Engineer: The target is acyl carrier protein from Comamonadaceae: MSHPQLPTIQRIISESLLIPADRIALENPIAGLHNIDSLSFEMIIVAMEAESGKSIEPENLMPLKTVGDLADLLNKLKQTS

The starting antibody Fv, with its heavy (HC) and light (LC) chains each numbered sequentially, is: VH: QVQLQESGPGLVAPSQSLSITCTVSGFSLTSYGVNWVRQPPGKGLEWLGMIDLFDNIVYNSALKSRLSISKDNSKSQVFLKMNSLHTDDTARYYCARLFRRALDYWGQGTTVTVSS VL: DIVLTQSPASLSASVGETVTITCRASGNIGNNLAWYQQKQGKSPQLLVYYTNRLADGVPSRFSGSGSGTQYSLKINSLQPDDFGSYYCQHFSKIFTFGGGTKLEIK

This is the structural model for those sequences.
């Protein structure tokens, strides 16, 4: 099933980790992404905040496991007013 | 509520090894990284290294050959080991949680004295 | 590596005064600077992250500012509880701390 935020999450992750966007799939574990560490993960979160215009609080960083979880979070942030 | 607590040996002889345990509560080590920082008496803060939520480890390059950081997510514990101690390794040792490129919660620290 | 230089190394002020502590970075660090307070005998506590965002529970009389290589922590209406040491910090690949500023309340 396609995800409405997949192209956006692919771009954000591609730019933060310097990997090709078309190699990023919703089922990919975040921990398995090339170049992932605390700094690059923070870059992804900051990019998601910029994209949505909303803050992501530490308590709201639920155990995120997959790229799909990031896409779901971004979609939720864009849907809330 | 978020807490970190260091437990270490107190007094250690030179050339021996130091082991300190950081026990955390109120958050998961799979969600946050933890950093080690020390402070010699009357001096400033010196970062030692970190282990992040993805198990990546980064060390202070000046100390890397003597340091080992590990963790046990299920026990909520982070471990610091330092080999070949010198008297100038005497310091208060802290563990602290990584948050937004800063350290938002710190343990009380444990004092380690290296003396012959 | 980025080097952080704090000034002044020490300063004294009276309760009710406003003080400013500075931190200079050896290269552009954007908004990536934090401030800590350490009271004598206690662990450091986060005051400010991302240059100007207050950590939870920090009174609004504290404020951070700066950009590029010049950063400041301002403390309005000093309270007796504000004495201690203050450190700036940067994190990119590694953590770097400033040398500290000791604030003594007259």
């Amino acid at each position: 099933m396609s995800h409405p935020q997949l192209p956006t999450i692919q771009r954000i992750i591609s730019e933060s980790l310097l990997i090709p966007a078309d190699r990023i799939a919703l089922e990919n574990p975040i921990a398995g992404l090339h170049n992932i560490d605390s700094l690059s993960f923070e870059m992804i979160i900051v990019a998601m905040e910029a994209e949505s215009g909303k803050s992501i609080e530490p308590e709201n960083l639920m155990p995120l496991k997959t790229v799909g979880d990031l896409a779901d979070l971004l979609n939720k942030l864009k849907q809330t007013s | 509520q978020v807490q970190l607590q260091e437990s270490g040996p107190g007094l250690v002889a030179p050339s021996q090894s130091l082991s300190i345990t950081c026990t955390v509560s109120g958050f998961s080590l799979t969600s946050y990284g933890v950093n080690w920082v020390r402070q010699p008496p009357g001096k400033g803060l010196e970062w030692l290294g970190m282990i992040d939520l993805f198990d990546n480890i980064v060390y202070n390059s000046a100390l890397k050959s003597r340091l080992s950081i590990s963790k046990d997510n299920s026990k909520s514990q982070v471990f610091l080991k330092m080999n070949s101690l010198h008297t100038d390794d005497t310091a208060r040792y802290y563990c602290a949680r990584l948050f937004r490129r800063a350290l938002d919660y710190w343990g009380q620290g444990t004092t380690v004295t290296v003396s012959s | 590596d980025i080097v952080l230089t704090q000034s002044p190394a020490s300063l004294s002020a009276s309760v009710g005064e406003t003080v400013t502590i500075t931190c200079r970075a050896s290269g552009n660090i954007g908004n990536n600077l934090a401030w800590y307070q350490q009271k004598q005998g206690k662990s450091p506590q986060l005051l400010v992250y991302y240059t100007n965002r207050l950590a939870d529970g920090v009174p609004s009389r504290f404020s951070g500012s700066g950009s590029g290589t010049q950063y400041s922590l301002k403390i309005n209406s000093l309270q007796p509880d504000d004495f201690g040491s203050y450190y700036c910090q940067h994190f990119s690949k590694i953590f770097t701390f400033g040398g500290g500023t000791k604030l003594e309340i007259k």

Analyst: Every structure and binding outcome here is computed, not measured.

Engineer: The first step is in CDR-H3. What happens to binding if we go with HC R100->Y?

Analyst: The starting design has no reliable pose, so R100 has no known partners. Predicted binding gets weaker. The tyrosine variant can't be placed either, though losing a positive charge may matter against an acidic target.

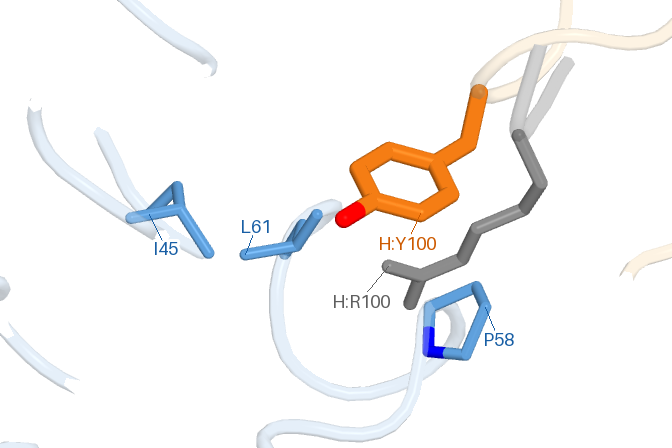
HC R100->Y near target I45, P58 and L61, with the old binder laid onto the new pose, the old side chain gray, the new one orange and target residues blue. These views use one predicted model apiece and draw its polar contacts as dashes; the discussion ignores those that don't recur across predictions.

Engineer: Relative to the best design so far, would neighboring HC F99->D be expected to raise or lower binding?

Analyst: Lower it, most likely. Neither version docks convincingly, so I can only guess that an acid is a poor substitute for the aromatic ring.

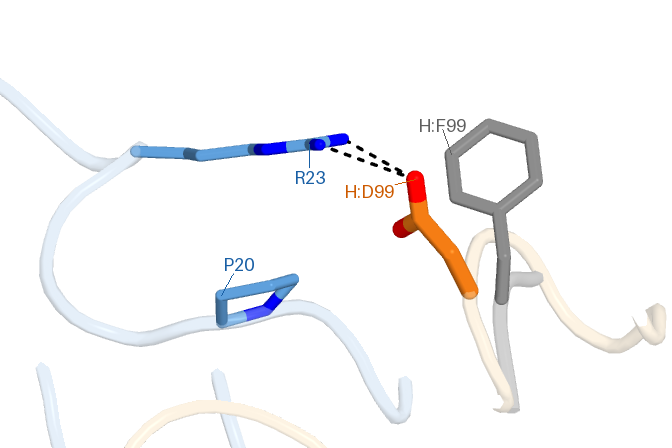
HC F99->D near target P20 and R23, with the old binder laid onto the new pose.

Engineer: Does HC N56->D, in CDR-H2, compromise binding?

Analyst: Yes, it's predicted to. The shape hardly changes, which points to the added negative charge, but there are no dependable contacts to check that against.

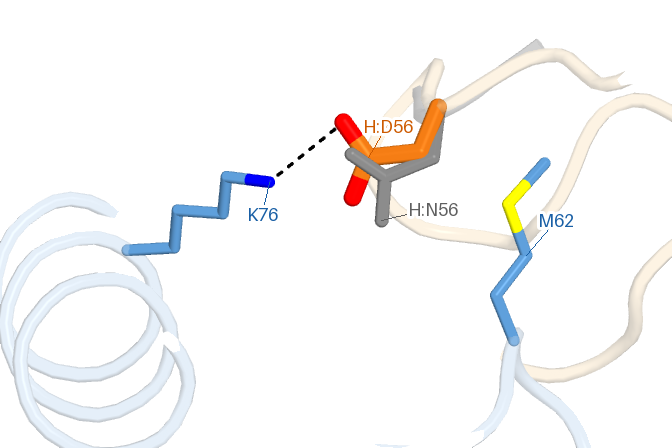
HC N56->D near target M62 and K76, with the old binder laid onto the new pose.

Engineer: Does the HC D52->H variant, in the same loop, outperform the best design so far?

Analyst: No, it's predicted to underperform, so removing an acid doesn't automatically help. The pose is uncertain before and after, leaving the reason open.

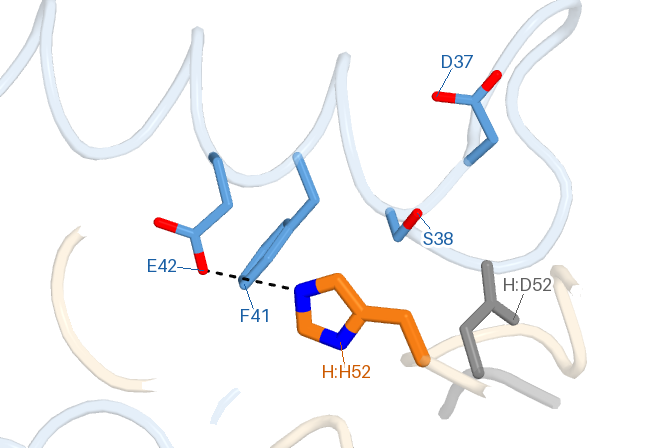
HC D52->H with target D37, S38, F41 and E42.

Engineer: Does HC L98->V, in CDR-H3, make this a weaker binder?

Analyst: No, computed binding is about unchanged. Shortening this hydrophobic side chain leaves the docking unresolved.

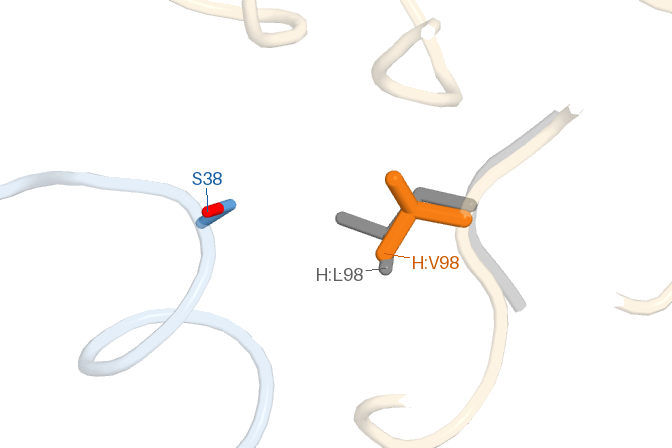
HC L98->V with target S38.

Engineer: What happens if we go with LC Y50->F, in CDR-L2?

Analyst: Nothing really; predicted binding is roughly level. With or without the hydroxyl, no trustworthy pose emerges, and we keep the starting design.

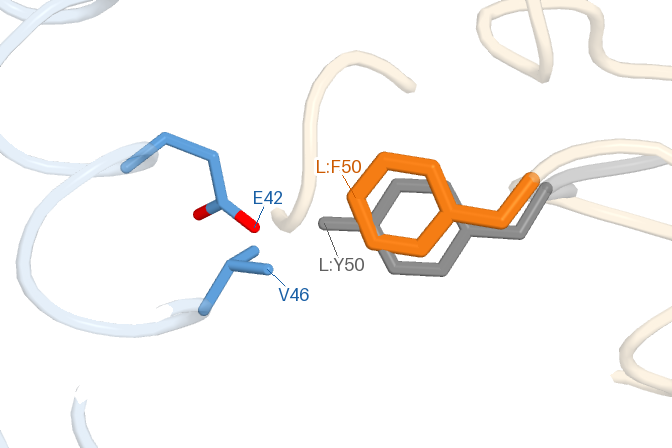
LC Y50->F with target E42 and V46.

Engineer: Would HC L53->Q, in CDR-H2, be expected to raise or lower binding?

Analyst: The leucine has no assignable contacts. The mutation most likely raises binding, and by a lot, so it's carried forward. The antibody now has a credible pose, with Q53 just grazing target S38 and F41. So little contact doesn't explain the gain; perhaps a polar side chain helps the loop settle against the target.

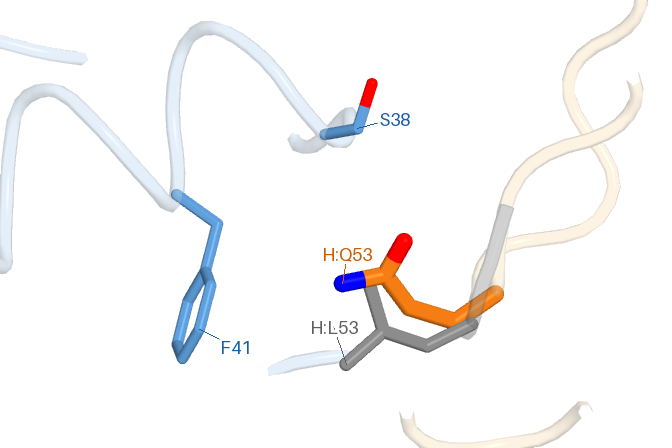
HC L53->Q with target S38 and F41.

Engineer: Does HC R101->S, in CDR-H3, compromise binding?

Analyst: The arginine only brushes target L39, E42 and M43. Replacing it is a predicted improvement, and we keep it. Serine lightly touches E42 alone, while HC R100 now packs against target E42 and I45, and HC D52 goes from packing against target S38 to hydrogen bonding with it. Hydrogen bonds from HC R100 to the target's I56 backbone and from LC Y50 to target E42 are lost. Removing a bulky, underused side chain may let its neighbors seat better.

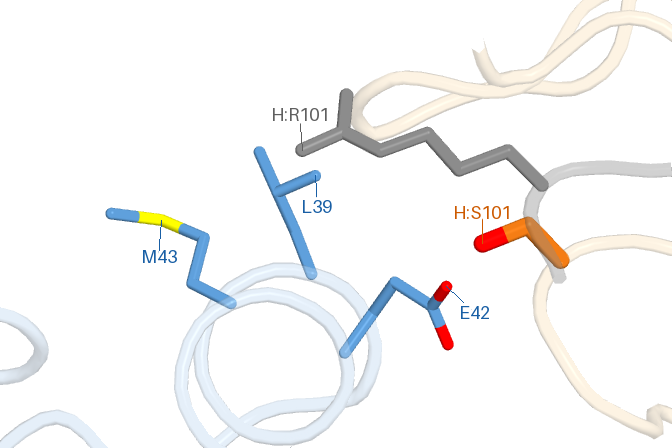
HC R101->S with target L39, E42 and M43.

Engineer: Does the HC F54->L variant outperform the best design so far?

Analyst: From CDR-H2, F54 rests against target I30, A31, I36, D37 and F41. Leucine is predicted to underperform badly, and the pose becomes unreliable. It's still hydrophobic, so this largely nonpolar patch probably needs the ring's size and flat shape as well.

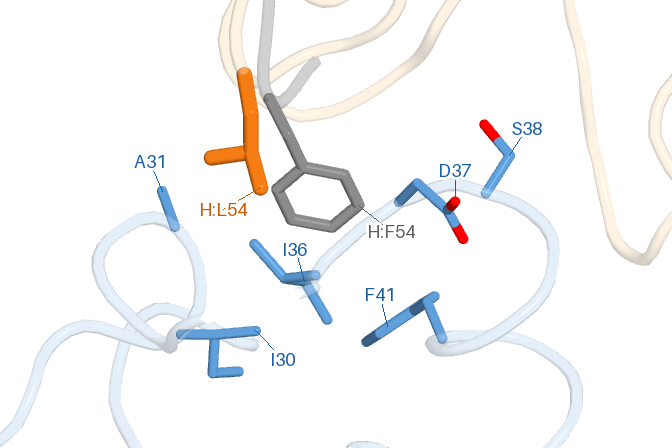
HC F54->L with target I30, A31, I36, D37, S38 and F41, the variant laid onto the earlier design's pose.

Engineer: Does LC T51->A, in CDR-L2, make this a weaker binder?

Analyst: The threonine has no consistent contact with the target. Predicted binding is about unchanged, so T51 stays. Alanine makes no steady contact either, which probably explains the tolerance. Elsewhere, HC S31 gains a hydrogen bond to target K65 and HC N56 packs against target D37, to no clear benefit.

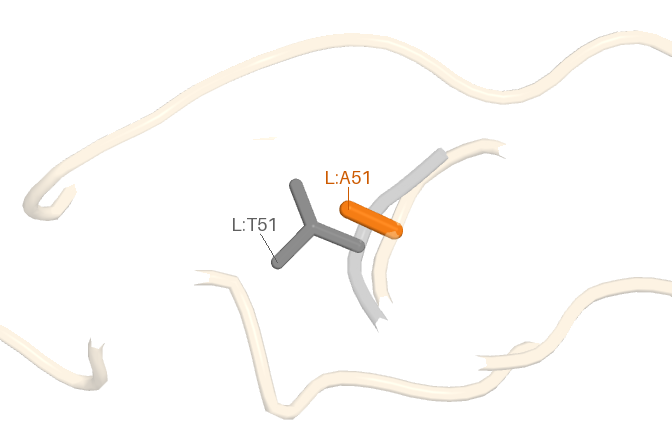
LC T51->A, with no target residue close enough to draw.

Engineer: What happens if we go with HC F99->W?

Analyst: In the best design so far, F99 lies against target P58 and L61. Modelled binding hardly moves, so we keep phenylalanine. Tryptophan covers the same residues, and HC S31 and the HC T30 backbone gain hydrogen bonds to target K65. Either ring seems to suit this nonpolar spot, whereas aspartate fared worse in the starting design.

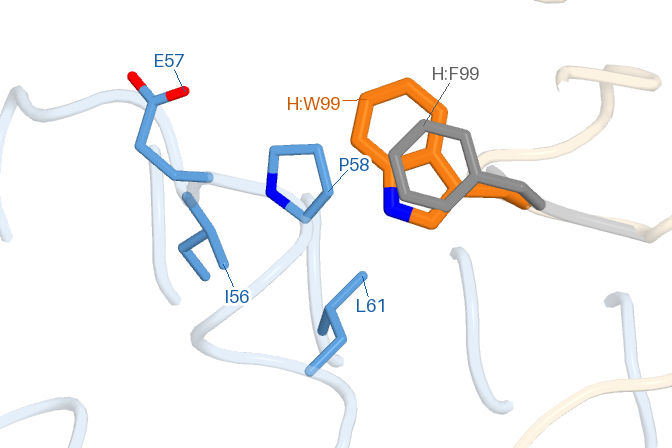
HC F99->W with target I56, E57, P58 and L61.

Engineer: Would HC Y32->F, in CDR-H1, be expected to raise or lower binding?

Analyst: The tyrosine packs against target M62. Phenylalanine most likely raises binding, and it's carried forward. The ring now reaches target P58 and L61 as well as M62. Without a polar hydroxyl to accommodate, it can presumably nestle further into that hydrophobic patch.

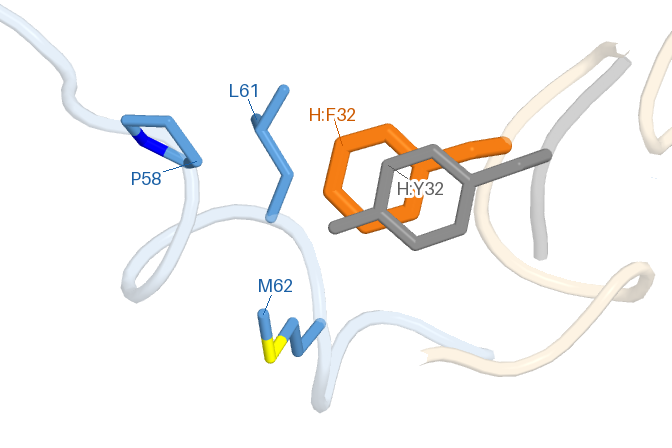
HC Y32->F with target P58, L61 and M62.

Engineer: Does LC R53->K, in CDR-L2, compromise binding?

Analyst: The arginine forms a salt bridge with target E49. Lysine is predicted to match it, so R53 stays. K53 holds no steady contact, but HC S101 hydrogen bonds to target E42 through both side chain and backbone, and HC D52 reverts from hydrogen bonding to packing at target S38. Either the bridge contributes little or these shifts offset its loss.

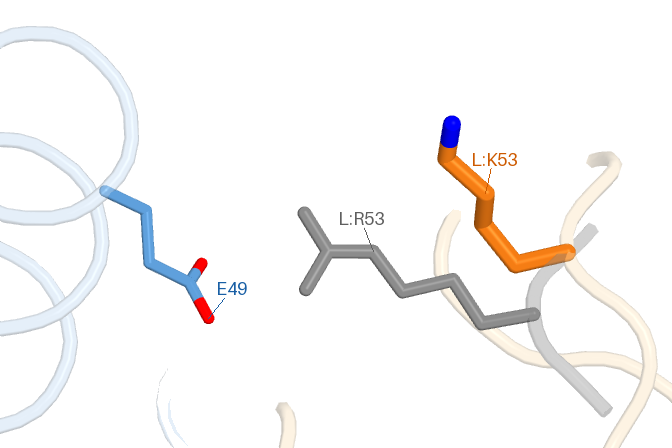
LC R53->K with target E49.

Engineer: Does the HC F32->E variant outperform the best design so far?

Analyst: F32 covers target P58, L61 and M62. Glutamate is predicted to underperform. It only skims M62, and HC F99 loses its contact with target E57, although HC R100 picks up target L61. As with tyrosine, polarity seems costly on this patch, and here the ring is gone too.

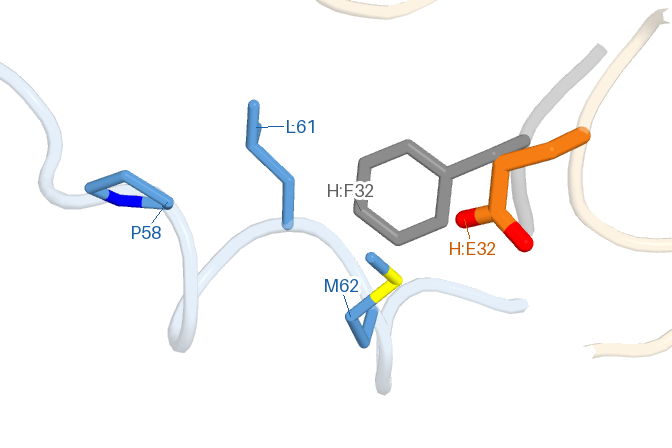
HC F32->E with target P58, L61 and M62.

Engineer: Does HC F54->E make this a weaker binder?

Analyst: F54 still sits against target I30, A31, I36, D37 and F41. With glutamate, predicted binding is far weaker. E54 hydrogen bonds to target S38, but the pose shifts and HC F32 loses target P58, L61 and M62. HC Q53 gains packing at target S38, and HC R100 gains target V46 and a backbone hydrogen bond to target E42, evidently too little to compensate. Together with the leucine result, this suggests the ring anchors the whole pose.

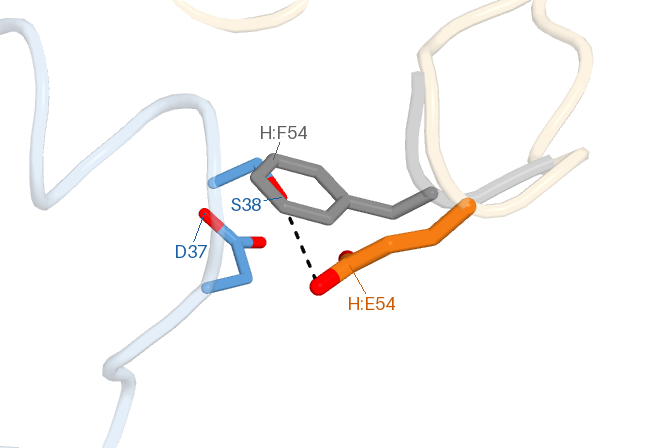
HC F54->E with target D37 and S38, the old binder laid onto the new pose.

Engineer: Which design is best overall?

Analyst: The one carrying HC Y32->F/L53->Q/R101->S, which has a confidently modelled interface and far better predicted binding than the start: VH: QVQLQESGPGLVAPSQSLSITCTVSGFSLTSFGVNWVRQPPGKGLEWLGMIDQFDNIVYNSALKSRLSISKDNSKSQVFLKMNSLHTDDTARYYCARLFRSALDYWGQGTTVTVSS VL: DIVLTQSPASLSASVGETVTITCRASGNIGNNLAWYQQKQGKSPQLLVYYTNRLADGVPSRFSGSGSGTQYSLKINSLQPDDFGSYYCQHFSKIFTFGGGTKLEIK

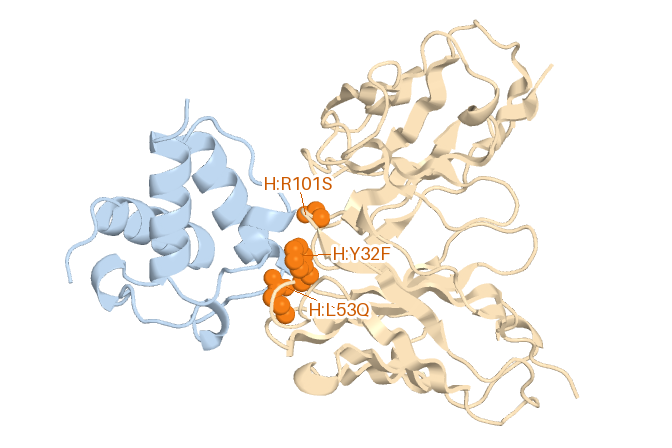
The final complex, with the target pale blue, the binder pale orange and the side chains that differ from the start as orange spheres.

Engineer: So what does this target want from a binder?

Analyst: The predictions favor aromatic rings on two hydrophobic patches. HC F54 covers the one around target I30, A31, I36 and F41. HC F32 and F99 share the helical one around target P58, L61 and M62, with tryptophan also tolerated at HC 99.

Positive side chains meet the target's acids: HC R100 pairs with E42 and E49, LC K93 with D37, and LC R53 with E49, though that last bridge looks dispensable. HC D52 and N56 hydrogen bond to target S38 and the I36 backbone, respectively. At the lightly touching positions, the predictions prefer glutamine to leucine at HC 53 and serine to arginine at HC 101.

They argue against acids at HC 32, 54 or 99, a hydroxyl on the HC 32 ring, and leucine at HC 54. More tentatively, since those comparisons lack a reliable pose, they favor leaving HC D52, N56 and R100 as they are.